The target is a TIGR03086 family metal-binding protein from Actinomycetes.

Target sequence: MSHVGLLERAITYTLGCLQAVTPDALSRPTPCHDWDLRTLLWHLIDSLTALREAAEDGHVSLDGDPVDPDDPITAARDRARDLLGAWTAQDGRPEVSVGGCPVTTEIVARAGALEVAVHGWDIARACDVPRPIPPALADELYPSALLLVSDADRPSRFAEALPPATPADRLLAYLGRR

Starting binder sequence: SIIEEAREIYSEMEEIVEENGGGKISARFDIFYAVAILIRALNDDDDDDDDDEKLLEKLKELLDKFKDIYYGR

Here is the predicted structure of the unmutated complex.
């Protein structure tokens, strides 16, 4: 499956997760240590904004100020829809500049898809409305997770891996999520 | 290795956030970190130490900018 389709499917999954969010959930803890759901939504909004810059402008600035919207639920949904539109409309540029470093669009798509889908899962989990990552999507994301996370990233960035039960479970289990 | 040094730089960013009362590393830094790791891991040309040095230099520049954000340098 193409890398363009990978990020598209991750955004579509996370849009579904975002529909479960209500304002009273914003103070709930999330699987991301030290983050309540409001903080996670700010992080996701920043991710979605950066990925849209890649799609529209061909570069991602690392100097931008984070946006702190009054309504992060609406902002996250709007940013996800905006990114989906921009990503599907892009004209197949082979490279994007990230922080001044030229990289393939494939690598940006892999990094973005993992970030977007896993945090979509975290959001649904925090809202107590479980939404499994579709198995085909999880299988396509798993190789990227294996490359990005090492024992040196534990426990600071990721908890210890858990035993998996299904293909979707192996991705989340590797990231220390249940 | 260069990738281990990149991980140490990211860990220093996490410490700065924690020392300043908690908060968020910008997702833009997360994206660049993931990109740097994926470039190295997906590129089978392990003999090109010059590319590794350029990635590390860029990560150190980003750490300096991150310190400016929190410490006002």
């Amino acid at each position: 499956m193409s890398h363009v389709g990978l990020l598209e499917r991750a955004i579509t999954y996370t849009l579904g997760c975002l529909q479960a969010v209500t304002p009273d959930a914003l103070s709930r803890p999330t699987p991301c240590h030290d983050w309540d759901l409001r903080t996670l939504l700010w992080h996701l909004i920043d991710s979605l904004t950066a990925l849209r810059e890649a799609a529209e402008d061909g570069h991602v600035s690392l100097d931008g100020d984070p946006v702190d919207p009054d309504d992060p639920i609406t902002a996250a949904r709007d940013r996800a829809r905006d990114l989906l539109g921009a990503w599907t409309a892009q004209d197949g540029r082979p490279e994007v500049s990230v922080g001044g470093c030229p990289v393939t669009t494939e690598i940006v798509a892999r990094a973005g898809a993992l970030e977007v889908a896993v945090h979509g899962w975290d959001i649904a989990r925090a809202c107590d409305v479980p939404r499994p990552i579709p198995p085909a999507l999880a299988d396509e994301l798993y190789p990227s997770a294996l490359l990005l996370v090492s024992d040196a990233d534990r426990p600071s960035r990721f908890a210890e891996a858990l035993p998996p039960a299904t293909p979707a479970d192996r991705l989340l289990a590797y990231l220390g999520r249940r | 290795s260069i990738i281990e040094e990149a991980r140490e730089i990211y860990s220093e960013m996490e410490e700065i956030v924690e020392e300043n009362g908690g908060g968020k590393i910008s997702a833009r830094f997360d994206i660049f970190y993931a990109v740097a790791i994926l470039i190295r891991a997906l590129n089978d040309d392990d003999d090109d130490d010059d590319d590794d040095e350029k990635l590390l230099e860029k990560l150190k520049e980003l750490l300096d900018k991150f310190k400016d954000i929190y410490y006002g340098r």

Every structure and binding effect described here is a computed prediction, not a measurement.

The first step introduces I39Q/K54M into the binder, whose I39 rests against target V103 and I107 while K54 makes no lasting contact. What happens to binding? It is predicted to increase, and this design becomes the baseline, the best so far. Q39 keeps both neighbours and hydrogen-bonds to the backbone of target T104, while M54 reaches target C101. Either the added bond or the new nonpolar contact could be responsible.

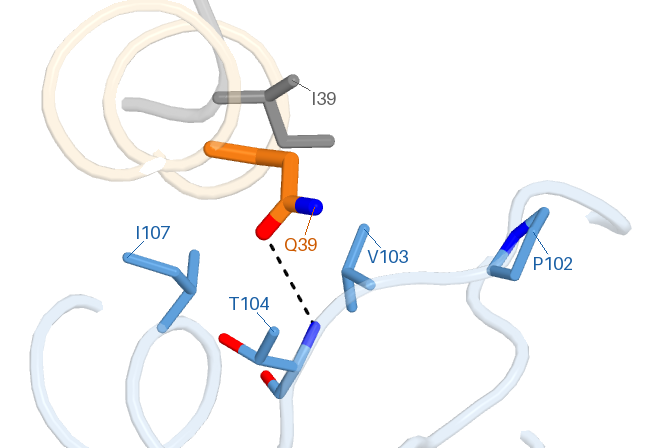
I39Q is shown near target V103, T104 and I107, with the old side chain gray, the new one orange and target residues blue. Each close-up shows one of several predicted models, with close polar atoms joined by dashes; some don't hold up in repeat predictions, and the text doesn't count them.

Binder R28 forms salt bridges with target D46 and E53, D30 hydrogen-bonds to target H43, Y33 to the backbone of target L148, and V35 meets target V103, I107 and V108. Does R28Q/D30N/Y33F/V35I reduce affinity? Yes, predicted affinity falls sharply, and no reliable bound arrangement emerges. Losing the arginine's charge and the tyrosine's hydroxyl may both matter, but their effects cannot be separated.

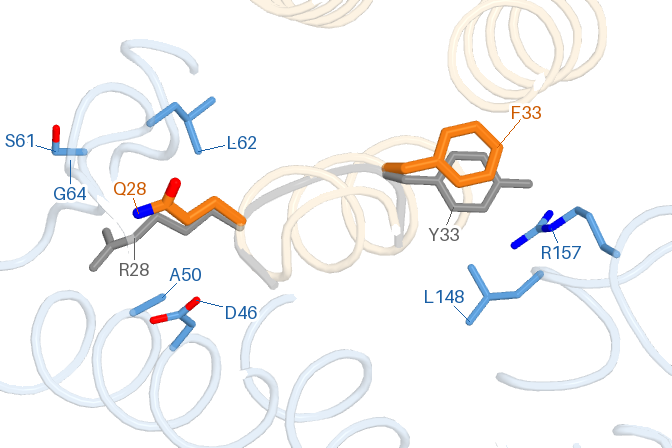
R28Q and Y33F are shown with target D46, A50, S61 and L148.

How would the binder fare with E14D/D30A/L62I/K65I? Its E14 has no regular partner, D30 bonds to target H43, L62 touches the target's own L62, and K65 pairs with target D63. It is predicted to bind worse than the baseline. I62 preserves its contact and D14 stays unengaged, but A30 and I65 lose their partners. Giving up those polar interactions is a plausible cause.

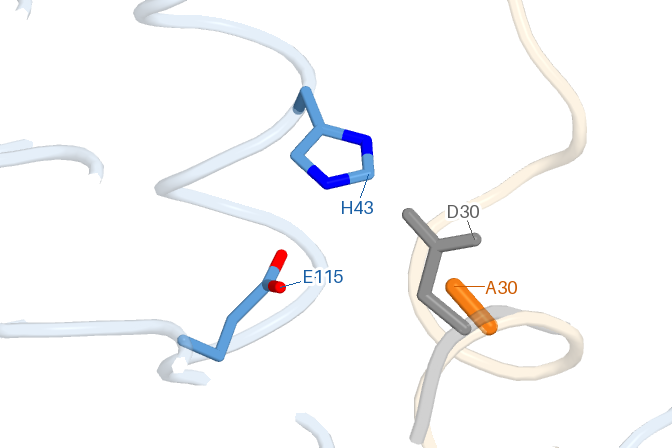
D30A is shown beside target H43 and E115.

Next comes D30L/F32H/L38S. Binder D30 bonds to target H43, F32 lies against target L62, V98 and C101, and L38 nestles among target I107, R110, A111, S144 and L147. What happens to binding? It is predicted to drop steeply, with no dependable placement on the target. Histidine and serine probably serve these largely nonpolar patches poorly, and leucine cannot replace the aspartate's hydrogen bond.

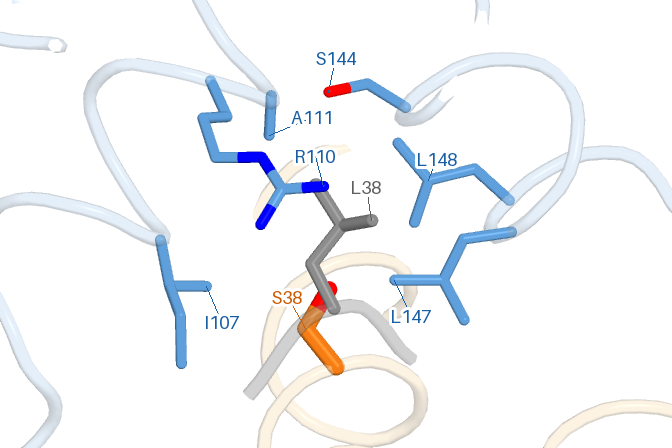
L38S is shown among target I107, R110, A111, L147 and L148.

Binder D30 bonds to target H43 but sits near the like-charged target E115, and Y33 leans on target L148, bonding to its backbone. Does D30R/Y33H reduce affinity? Yes, the predicted affinity is lower. R30 forms a salt bridge with E115 but only rests against H43, and H33 loses hold of L148. The new charge pair apparently does not make up for the lost hydrogen bonds.

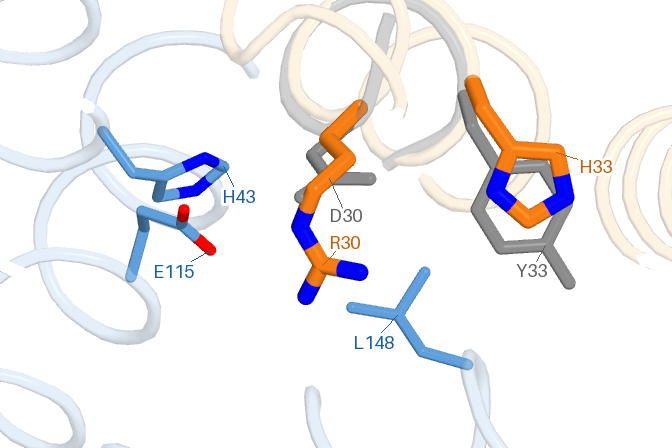
D30R and Y33H are shown with target H43, E115 and L148.

Were the binder to carry K24E/I31V/L38S, how would it fare? Its K24 lies on target W42 and pairs with target D68, I31 touches target S47, and L38 fills the patch around target I107 and L147. It is expected to bind far worse than the baseline, and no trustworthy complex is modelled. L38S again accompanies a collapse, although placing a negative charge near D68 could also contribute.

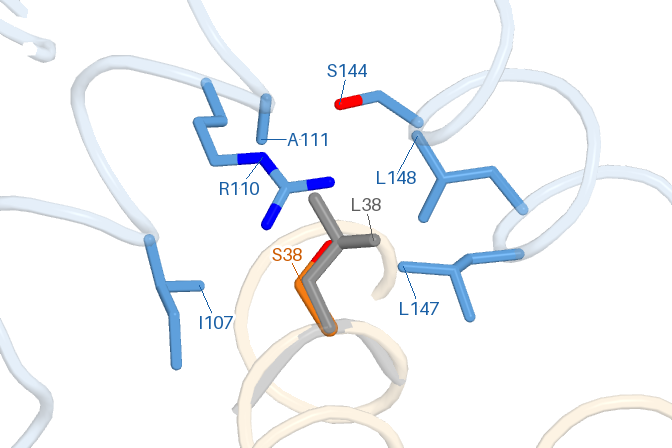
L38S is shown with target I107, A111, S144 and L147.

Now take L38I/Q39M/L42F/L62Y. Binder L38 and L42 share target I107 and L147, Q39 bonds to the backbone of target T104, and L62 meets target L62. What happens to binding? It is predicted to stay about level, so the baseline stands. I38 retains target I107, R110 and A111, and F42 shifts toward target E106 and R110. Y62 keeps its neighbour, while M39 gives up the backbone bond. These sites seem to tolerate some exchange among sizeable hydrophobic side chains.

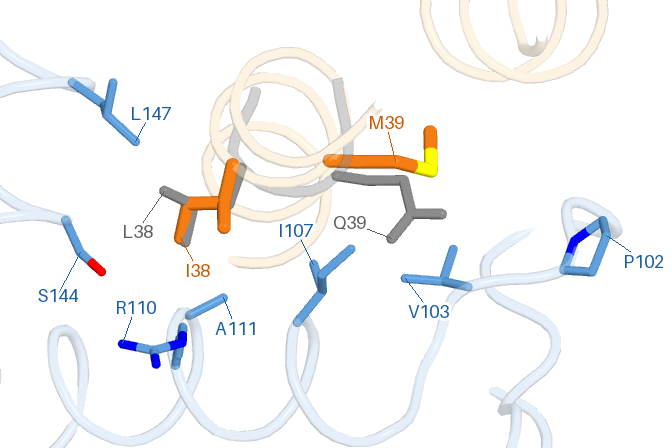
L38I and Q39M are shown with target V103, I107, R110 and A111.

Binder A27 fits against target H43, D46 and S47, D30 bonds to H43, and K58 only grazes target L62, G99 and C101. Does A27E/D30L/K58Y reduce affinity? Yes, greatly in the prediction, which finds no convincing way to seat the binder. Glutamate may crowd the alanine's site and repel D46, though the accompanying loss of D30 prevents a firm attribution.

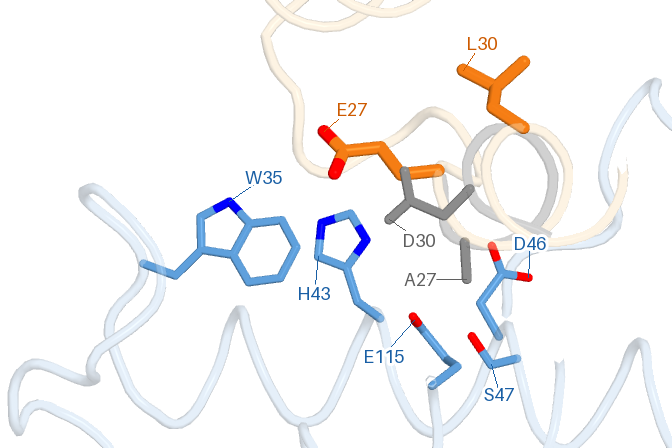
A27E and D30L are shown beside target H43, D46, S47 and E115.

How would G23K/D48K fare, given that both are binder loop positions, with the G23 backbone bonded to target W35 and D48 free of lasting contacts? Predicted binding is about on par with the baseline, which stays in place. K23 settles on target W42 and K48 brushes target E95, while binder I25 loses its contacts. The gains and losses may simply cancel.

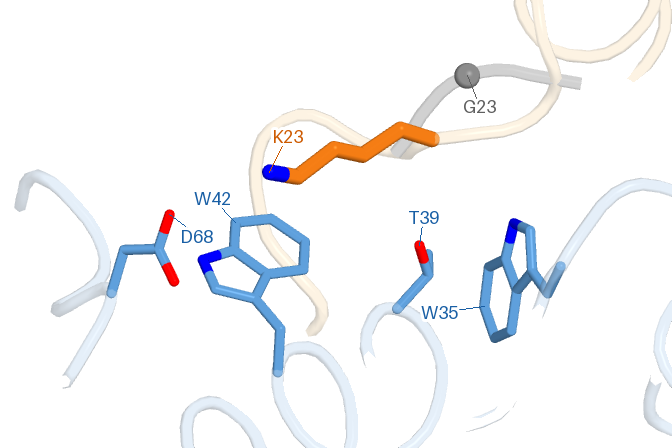
G23K is shown near target W35 and W42.

The next step brings R7Q/V35D. Binder R7 bonds to the backbone of target L147 and touches target S150, while V35 sits against target V103, I107 and V108. What happens to binding? A large decrease is predicted, and the binder's position becomes uncertain. Burying a charged aspartate among hydrophobic side chains is costly, making V35D the likelier culprit, though R7Q is not cleared.

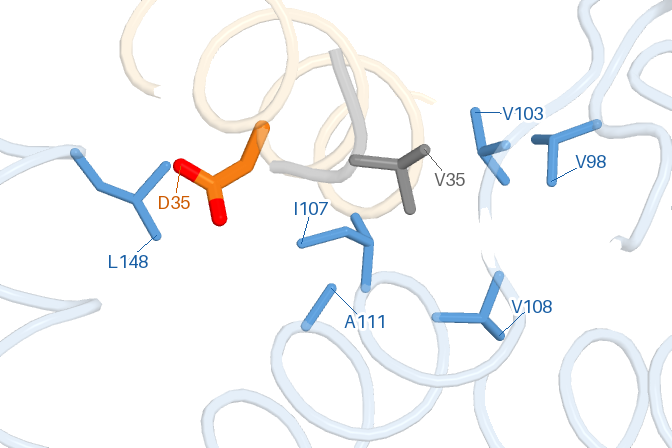
V35D, laid onto the earlier design's pose, is shown among target V103, I107 and V108.

Binder R28 pairs with target D46 and E53, Q39 contacts target V103, T104 and I107, and A41 touches target L147. Does R28K/Q39L/A41F reduce affinity? Yes, it is predicted to. K28 retains E53 but loses D46, L39 keeps only I107, and F41 stays on L147. Positive charge alone may not be enough at 28, where arginine's broad tip can span both acids.

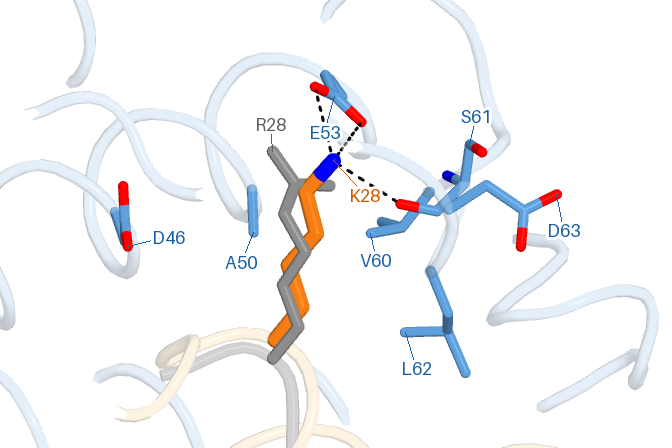
R28K is shown with target D46, A50, E53 and S61.

Were the binder to carry D30E/I31L/A34Q, how would it compare? Its D30 bonds to target H43, I31 touches target S47, and A34 meets target A111 and L148. It is predicted to bind better, and it becomes the baseline. E30 preserves the H43 bond despite remaining near target E115, L31 reaches target L51, and Q34 stays on L148. Elsewhere, binder Y10 and E14 engage target R157, E14 through a salt bridge, while K24 lets go of target D68. The benefit may come from this overall resettling.

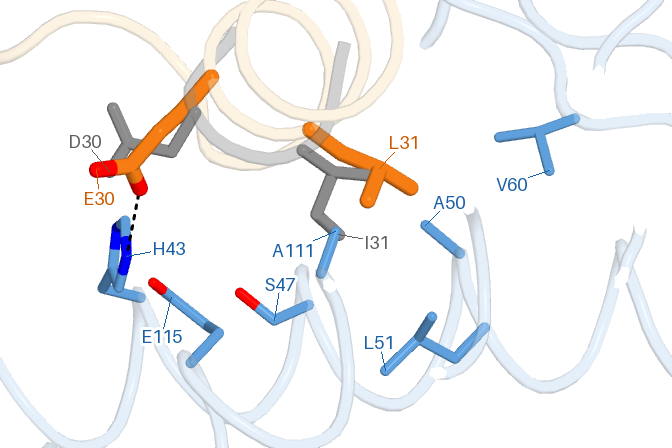
I31L and D30E are shown with target H43, S47, L51 and E115.

Consider A27S/R28L/F32A/A41V. Binder A27 sits by target H43, D46 and S47, R28 pairs with target D46 and E53, F32 covers target L62, V98 and C101, and A41 touches target L147. What happens to binding? It is predicted to decrease. S27 gains hydrogen bonds to H43 and S47, and V41 keeps L147. However, L28 forms no salt bridges, A32 hardly reaches L62, and binder E30 loses its H43 bond. These losses probably outweigh the serine's gains.

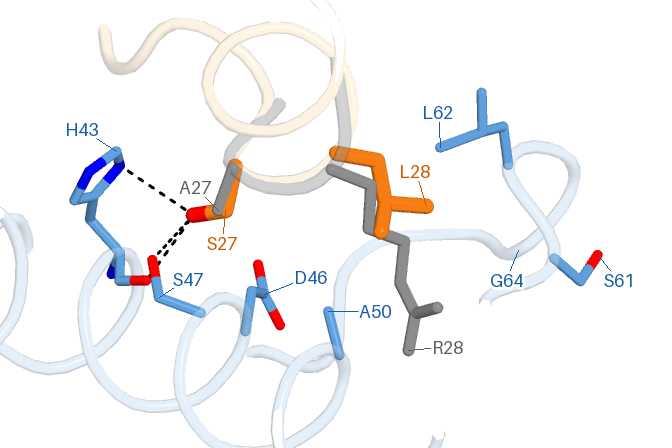
R28L and A27S are shown with target H43, D46, S47 and L62.

Binder R7 pairs with target D153 and bonds to the backbone of target L147, R28 holds target D46 and E53, and L42 lies on target I107 and L147. Does R7L/R28Q/L42Y reduce affinity? Yes, by a wide predicted margin. L7 disengages and Q28 keeps only target L62, while Y42 retains its neighbours and adds target R110. Stripping away both arginines' polar interactions is the most plausible explanation.

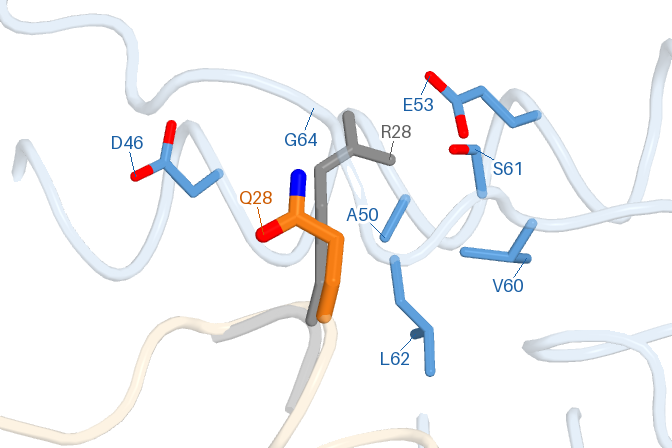
R28Q is shown near target D46, E53, S61 and L62.

How would the binder fare with E5K/F29D/D51V/E53I, where only F29 has a regular partner, target L62? It is expected to bind better, and this design takes over as the baseline. D29 now just skims L62, V51 lightly touches target P102, and K5 and I53 remain unengaged. The contacts do not explain the gain, although the binder's reduced negative charge might play a part.

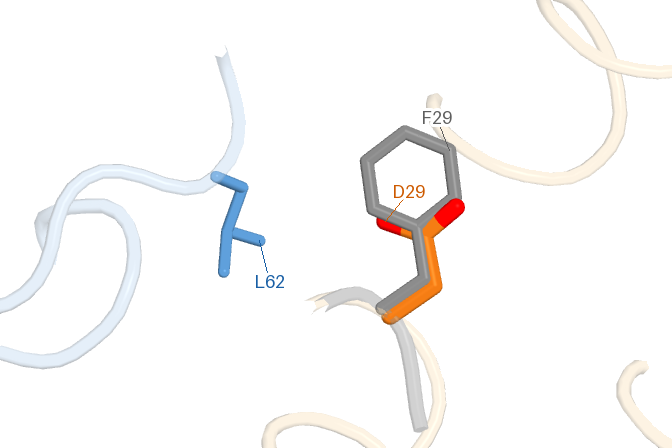
F29D is shown next to target L62.

This step introduces E18L/D49N/D68K, at binder positions with no lasting target contact. What happens to binding? It is predicted to increase, making this the new baseline. None of the new side chains engages the target. Binder V51 and L55 settle onto target P102 and V103, respectively, while Q39 loses its bond to target T104. Any benefit appears indirect, perhaps through the binder's fold or overall charge.

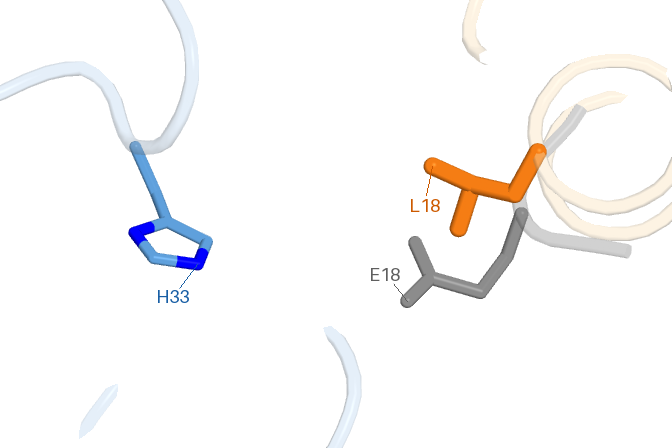
E18L is shown with target H33.

Binder K24 bonds to the backbone of target H33 and lies on target W35, I37 touches target L148, and L62 meets target L62. Does K24L/I37V/L62Y reduce affinity? Yes, the predicted loss is large. L24 stays on W35 but cannot make the lysine's hydrogen bond. V37 keeps L148, and Y62 adds a bond to target D63. Since L62Y was tolerated in an earlier combination, suspicion falls on K24L or I37V, though such modest contact changes hardly explain the size of the drop.

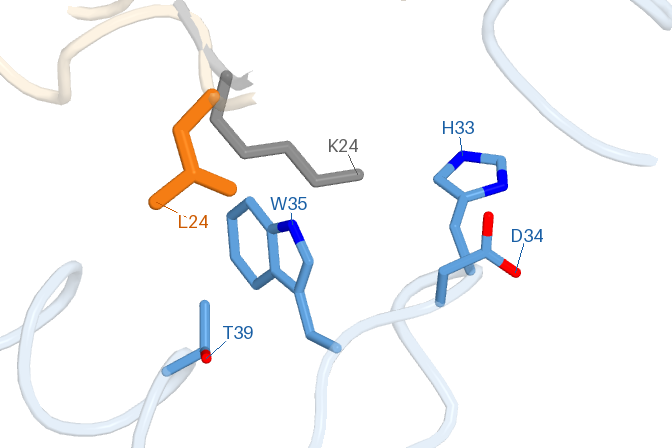
K24L is shown beside target H33, D34 and W35.

Were the binder to carry K24E/L55K, with K24 engaging target H33 and W35 and L55 resting on target C101 and V103, how would it fare? It is predicted to bind far worse than the baseline. E24 loses its contacts, K55 only brushes target C101 and P102, and binder Y10 and E14 leave target R157. Glutamate cannot donate the lysine's hydrogen bond, and a charged residue at 55 probably suits the nonpolar strand poorly.

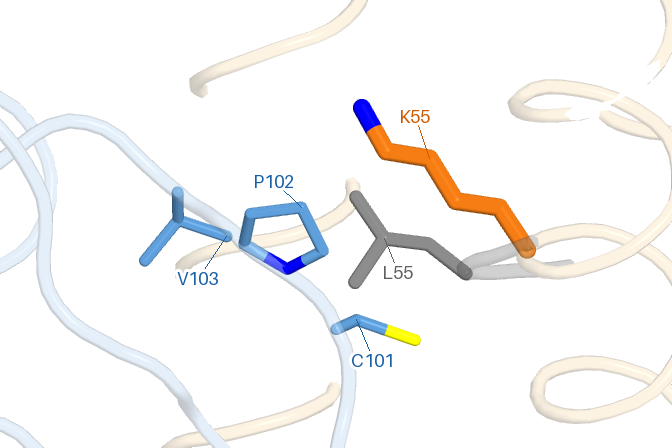
L55K is shown near target C101, P102 and V103.

The best design overall is therefore the baseline reached with E18L/D49N/D68K, which also carries I39Q/K54M, D30E/I31L/A34Q and E5K/F29D/D51V/E53I. It is predicted to bind far better than the start, and its interface is modelled with confidence.

Final binder sequence: SIIEKAREIYSEMEEIVLENGGGKISARDELFYQVAILQRALNDDDDDNDVDIMLLEKLKELLDKFKKIYYGR

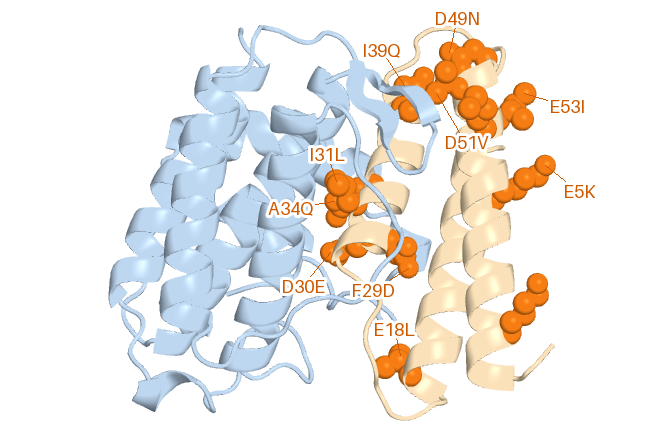
The final complex is shown with the target pale blue, the binder pale orange and side chains that differ from the start as orange spheres.

What does this target want from a binder? Mutations always came in groups, so each preference is an inference. The predictions favor a hydrophobic face on the binder's second helix: F32 against target L62, V98 and C101, V35 against target V103 and I107, and leucine or a similar residue at 38 near target A111 and L147. Binder V51, M54 and L55 extend this nonpolar cover over target C101 to V103.

Around that core, they favor arginine at binder 28 for target E53 and, in earlier baselines, D46, with a small residue at 27 and an acidic hydrogen-bond partner at 30 for target H43. They also favor binder K24 by target H33 and W35, R7 by the backbone of target L147, and Y10 and E14 by target R157.

The changes to avoid are small or polar residues at binder 32 and 38, charges at 35 and 55, and replacement of R7, K24 or R28. Trimming negative charge away from the interface may help, though the step with D48K brought no predicted gain.